The starting design was a 126-residue nanobody against a saposin B-type domain-containing protein from Plectus sambesii. Every structure and binding effect described here was computed, not measured.

Target sequence: MKVLIVLAVLCAFVYAKPQEKGLGEEIECDLCHYFGPTLEDWADKELSEIDDFMKAECRMIPFIADKCVQWVADHLDEIVILLKTDECISGCIACNKVCGCDFTNCKPSCRKECPSC

Starting design: QVQLVESGGGLVQPGGSLRLSCAASGFSFTDYYLIWLGWFRQAPGQGLEAVAAILANSGSTYYADSVKGRFTISRDNSKNTLYLQMNSLRAEDTAVYYCAAFFLPSSVDERAMTYWGQGTLVTVSS

Residues are numbered sequentially along each chain, without an antibody scheme. In CDR1, Tyr32 lay against target His33 and Lys107, Ile35 against target Tyr34, and Trp36 against target Ile61 and Pro62. In CDR2, Leu55, Asn57 and Ser58 gathered around target Asp30. Binder Ala50, Ala53 and Tyr62 met target Phe63, while Phe102 and Leu104 of CDR3 rested on target Tyr34.

## Design 1: L34T and S60D

L34T and S60D, when placed in the starting design, shifted predicted binding unfavorably. Binder position 34 had no lasting target contact as either residue. Binder Ser60 had only grazed target Glu26 and Asp30, whereas Asp60 pressed a negative charge against Asp30. Repulsion was a plausible cause, although the mutations were not separated. The starting design remained the incumbent.

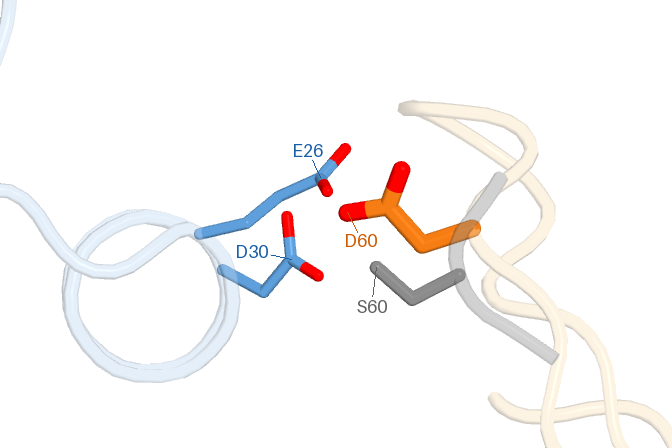
S60D near target Glu26 and Asp30, with the old side chain gray, the new one orange and target residues blue. Throughout, dashed lines are the polar contacts of just the one model drawn; a bond that most other predictions lack is treated as absent in the text.

## Design 2: L55R

Predicted binding after L55R was far weaker. Binder Leu55 had rested on target Asp30; arginine formed a salt bridge with it, but the nanobody adopted a different pose. The long, charged side chain may not have fitted the original arrangement, despite its complementary charge. Leu55 stayed.

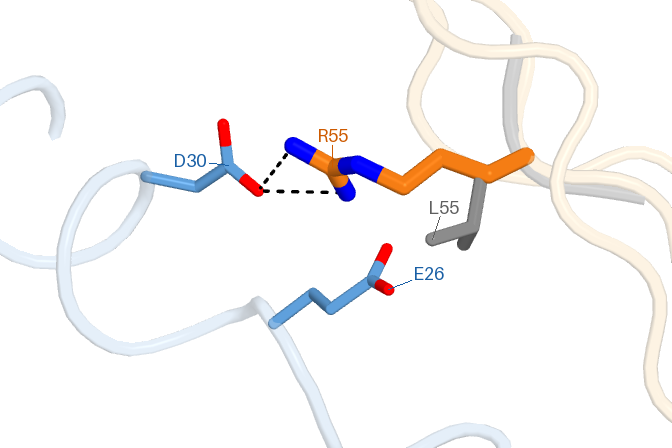
L55R near target Glu26 and Asp30, with the old binder laid onto the new pose.

## Design 3: I35Y

Carrying I35Y, the modelled complex appeared less stable than the incumbent. Binder Tyr35 kept isoleucine's contact with target Tyr34 and also reached target Ile61, which binder Trp36 no longer touched. The larger ring may have competed with its neighbor for the same hydrophobic surface. The mutation was dropped.

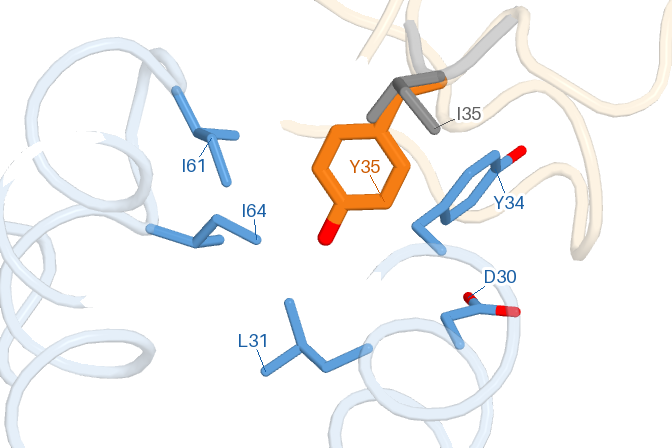
I35Y among target Asp30, Leu31, Tyr34, Ile61 and Ile64, with the old binder overlaid on the new pose.

## Design 4: F102P

With F102P, the binder was predicted to hold the target more firmly. Binder Phe102 had lain against target Tyr34 and Met60; proline made no persistent contact. Binder Ala53 gained target Pro62, while binder Tyr32 and Asn57 lost some contact with target His33. These changes did not readily explain the gain, though proline may have helped by restricting the CDR3 backbone. This design became the incumbent.

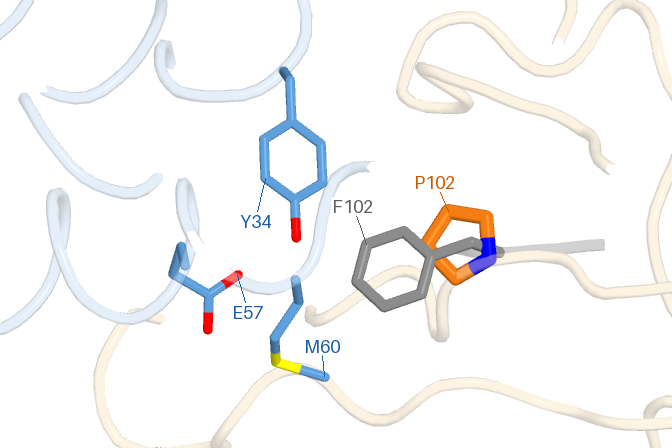
F102P beside target Tyr34, Glu57 and Met60.

## Design 5: V108P

The model suggested that V108P left affinity lower than before. Binder Val108 had touched target Asp41, and proline touched target Trp42 instead. Its rigid ring may have bent this part of CDR3 unfavorably. Val108 was retained.

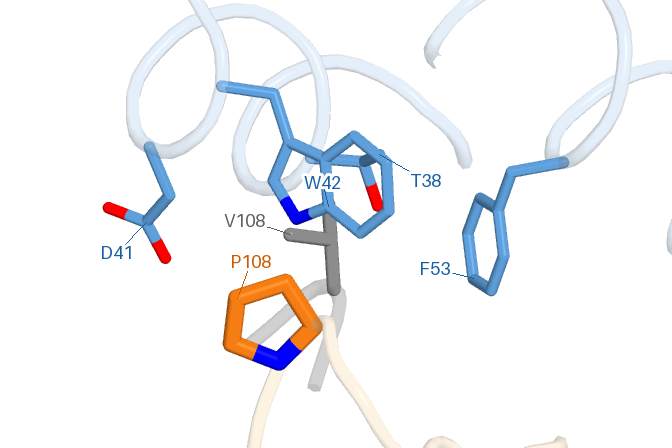
V108P near target Thr38, Asp41, Trp42 and Phe53.

## Design 6: L55D and V108K

L55D and V108K, placed in the incumbent, shifted predicted binding sharply for the worse. Binder Asp55 put a like charge beside target Asp30, where leucine had been neutral, and binder Ser58 lost its backbone hydrogen bond to that residue. Binder Lys108 gave up valine's contact with target Asp41. Either mutation could have contributed, and neither was kept. Taken with L55R, the result suggested that position 55 suited an uncharged side chain.

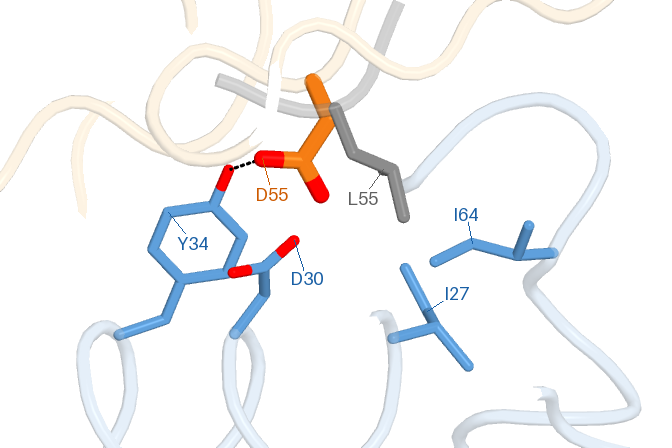
L55D among target Ile27, Asp30, Tyr34 and Ile64.

## Design 7: Y62R

Computed binding after Y62R was weaker. Binder Arg62 still lay against target Phe63 and Ile64, but a charged group probably suited this hydrophobic patch less than tyrosine's ring had. Elsewhere, binder Tyr32 gained target Cys92 and binder Val108 lost target Asp41. The incumbent stood.

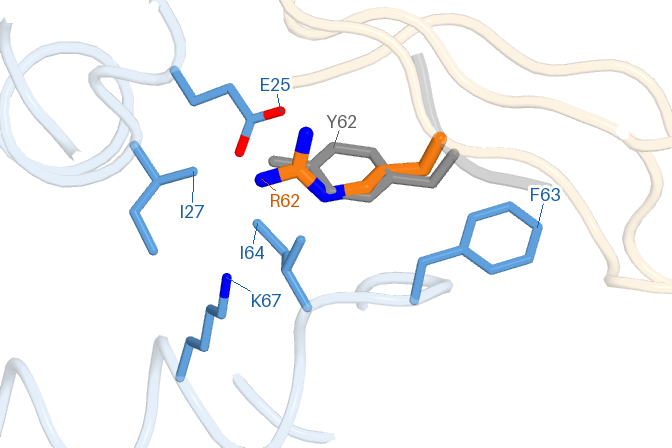
Y62R near target Glu25, Ile27, Phe63, Ile64 and Lys67.

## Design 8: Y62A

Carrying Y62A, the modelled complex appeared far less stable than the incumbent. Binder Ala62 kept target Phe63 but exchanged target Ile64 for Leu23 as the pose shifted, and binder Val108 again left target Asp41. A methyl group was probably too small to cover the patch. Tyr62 stayed.

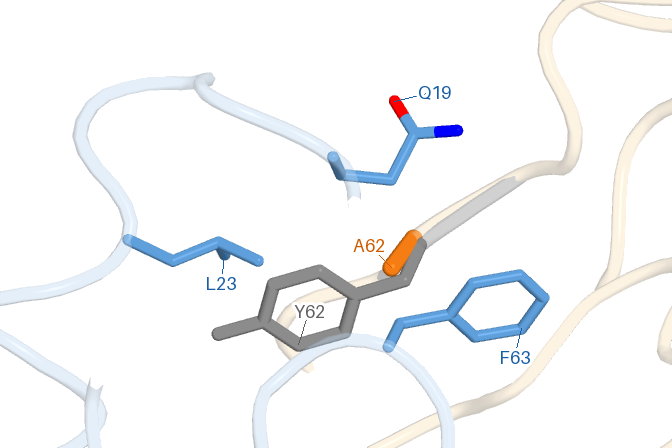
Y62A near target Gln19, Leu23 and Phe63, with the old binder laid onto the new pose.

## Design 9: W36L

With W36L, the binder was predicted to hold the target about as firmly. Leucine preserved tryptophan's contacts with target Ile61 and Pro62, suggesting that a smaller hydrophobic residue could serve. The pose shifted, with gains and losses that may have balanced: binder Ile35 reached target Ile61 and Ile64, for example, while binder Asn57 lost its hydrogen bond to target Asp30. The incumbent kept Trp36.

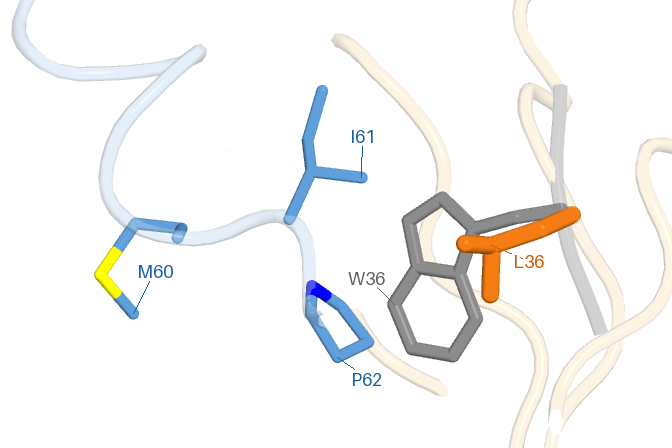
W36L beside target Met60, Ile61 and Pro62.

## Design 10: Y32R and I35G

The model suggested that Y32R and I35G together left affinity higher than before. Binder Tyr32 had contacted target His33, Cys106 and Lys107. In a shifted pose, Arg32 lay along target Pro37 and Cys110 and formed a salt bridge with target Glu40. Binder Ile35 had rested on target Leu31 and Tyr34, whereas glycine only brushed the latter.

Binder Trp36 now reached target Tyr34, and binder Tyr33 gained a hydrogen bond to target Asp41. Binder Asn57 moved its hydrogen bond from target Asp30 to the backbone of target His33. The new charge pair and the room left by glycine may both have helped, but their effects were not isolated. Both mutations were carried forward.

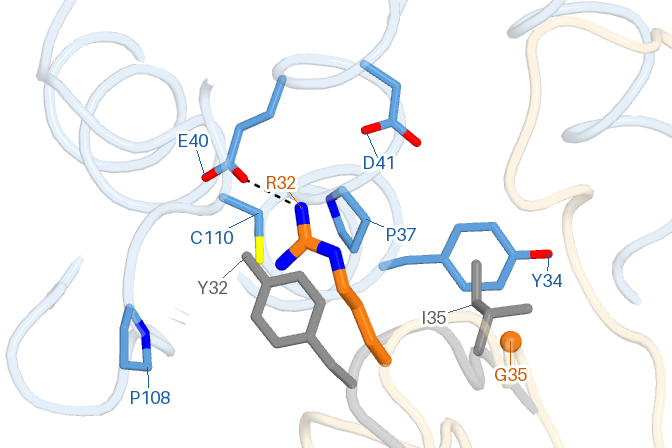
Y32R and I35G near target Tyr34, Pro37, Glu40, Asp41, Pro108 and Cys110, with the old binder overlaid on the new pose.

## Design 11: Y33W

Y33W, when placed in the incumbent, shifted predicted binding unfavorably. Binder Trp33 still covered target Pro37 and Asp41 but lacked tyrosine's hydrogen bond to Asp41, and binder Arg32 slipped off target Cys110. The tyrosine hydroxyl seemed more useful here than extra aromatic surface. Tyr33 was retained.

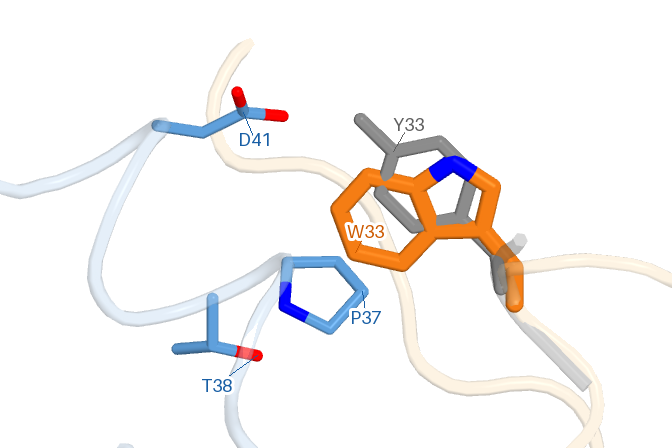
Y33W beside target Pro37, Thr38 and Asp41.

## Design 12: P102H

Predicted binding after P102H was stronger. Where proline had made no lasting contact, binder His102 hydrogen-bonded to target Glu57 and leaned on target Met60. Binder Trp36 gained a hydrogen bond to that methionine's backbone, and binder Ala53 regained target Pro62. Histidine offers a ring with polar nitrogens, which may have suited this partly acidic site better than proline or the original phenylalanine. This design became the incumbent.

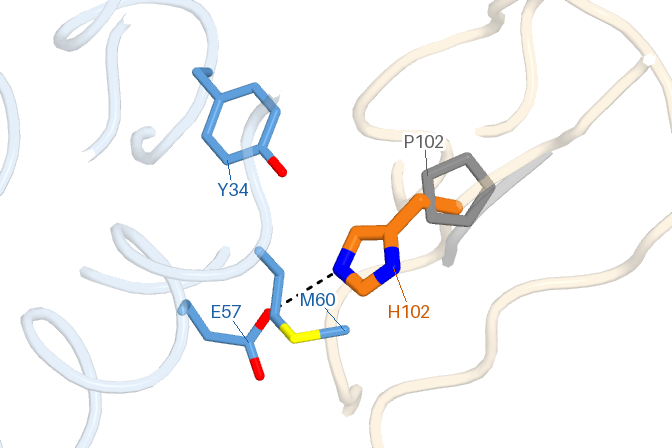
P102H beside target Tyr34, Glu57 and Met60.

## Design 13: Y62L

Carrying Y62L, the modelled complex appeared about as stable as the incumbent. By now binder Tyr62 touched target Ile27, Phe63 and Ile64 and hydrogen-bonded to target Asp30. Leucine kept only Phe63 and Ile64, suggesting that nonpolar cover mattered more than the hydrogen bond. The incumbent was unchanged.

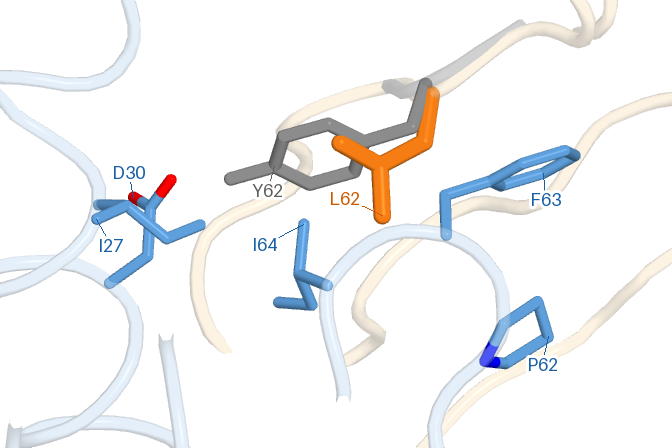
Y62L among target Ile27, Asp30, Pro62, Phe63 and Ile64.

## Design 14: Y62P

With Y62P, the binder was expected to hold the target about as firmly. Of tyrosine's partners, proline retained only target Phe63, while the backbone of binder Thr30 gained a hydrogen bond to target Lys107. The contacts did not clearly explain why proline was tolerated when alanine had not been, although alanine was tested in an earlier incumbent. Tyr62 stayed.

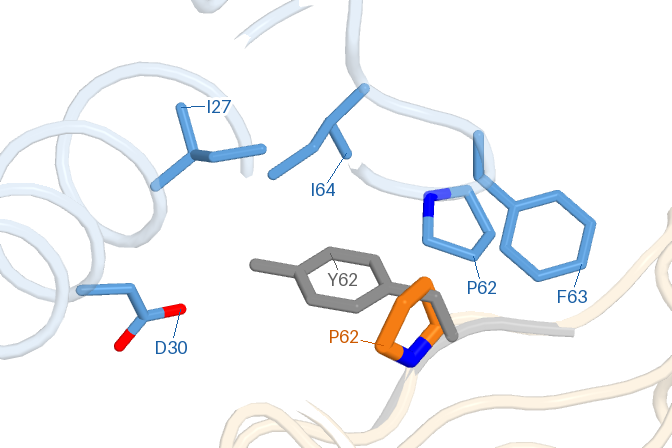
Y62P among target Ile27, Asp30, Pro62, Phe63 and Ile64.

## Design 15: N57S

The model suggested that N57S left affinity roughly where it was. Binder Ser57 still touched target His33 but lost asparagine's hydrogen bond to its backbone, so that bond apparently contributed little. The mutation was not adopted.

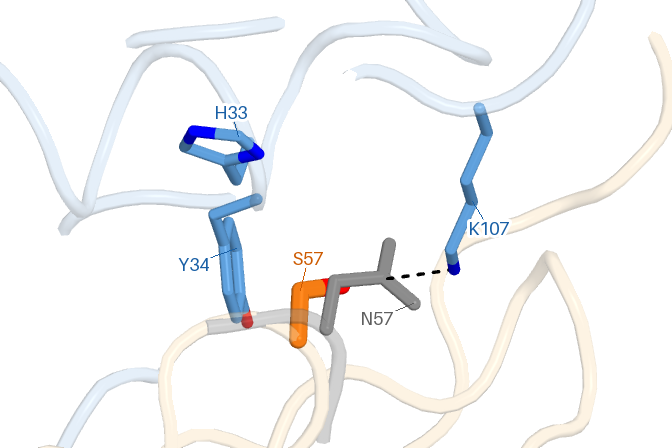
N57S near target His33, Tyr34 and Lys107.

## Design 16: N57Y

N57Y, placed in the incumbent, left predicted binding about level. Binder Tyr57 lay against target His33 and Lys107 and hydrogen-bonded to the target backbone at Asn105 instead of His33. Binder Tyr62 meanwhile lost target Ile27 and Asp30, perhaps offsetting any gain. Asn57 was kept.

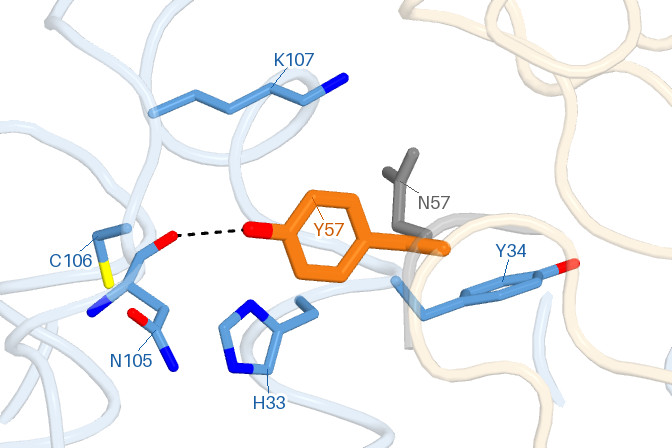
N57Y near target His33, Tyr34, Asn105, Cys106 and Lys107.

## The final design and what the target favored

Design 12 was the best overall, differing from the start by Y32R, I35G and F102H, the last reached through proline. Its predicted binding was far stronger than the starting design's, and its interface was modelled with confidence.

Final design: QVQLVESGGGLVQPGGSLRLSCAASGFSFTDRYLGWLGWFRQAPGQGLEAVAAILANSGSTYYADSVKGRFTISRDNSKNTLYLQMNSLRAEDTAVYYCAAHFLPSSVDERAMTYWGQGTLVTVSS

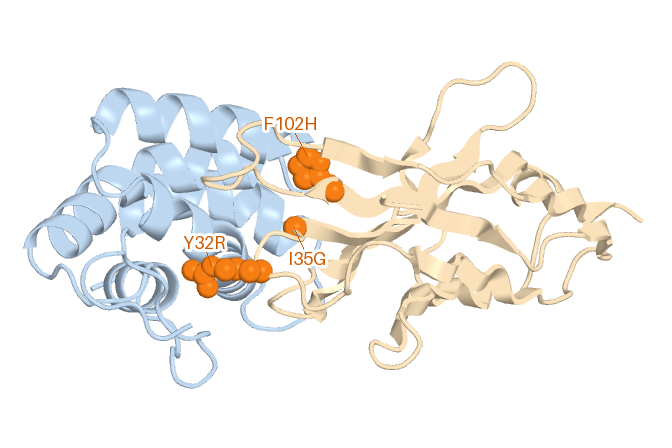
The final complex, with the target pale blue, the binder pale orange and side chains that differ from the start as orange spheres.

The predictions favored polar partners for the target's acidic residues: binder Arg32 for Glu40, Tyr33 for Asp41 and His102 for Glu57. Arg32 was tested only together with Gly35. Around target Asp30, they favored uncharged neighbors, with binder Leu55 providing nonpolar contact and Ser58 and Ser60 providing hydrogen bonds.

They also favored hydrophobic cover for the target loop from Ile61 to Ile64. Tryptophan or leucine served at binder position 36, and tyrosine, leucine or proline at position 62. Binder position 57 was permissive, accepting asparagine, serine or tyrosine.

On the binder, the predictions argued against arginine at 55, arginine or alanine at 62, tyrosine at 35, tryptophan at 33 and proline at 108. Acidic residues beside target Asp30 also looked unfavorable, though that evidence came only from paired mutations.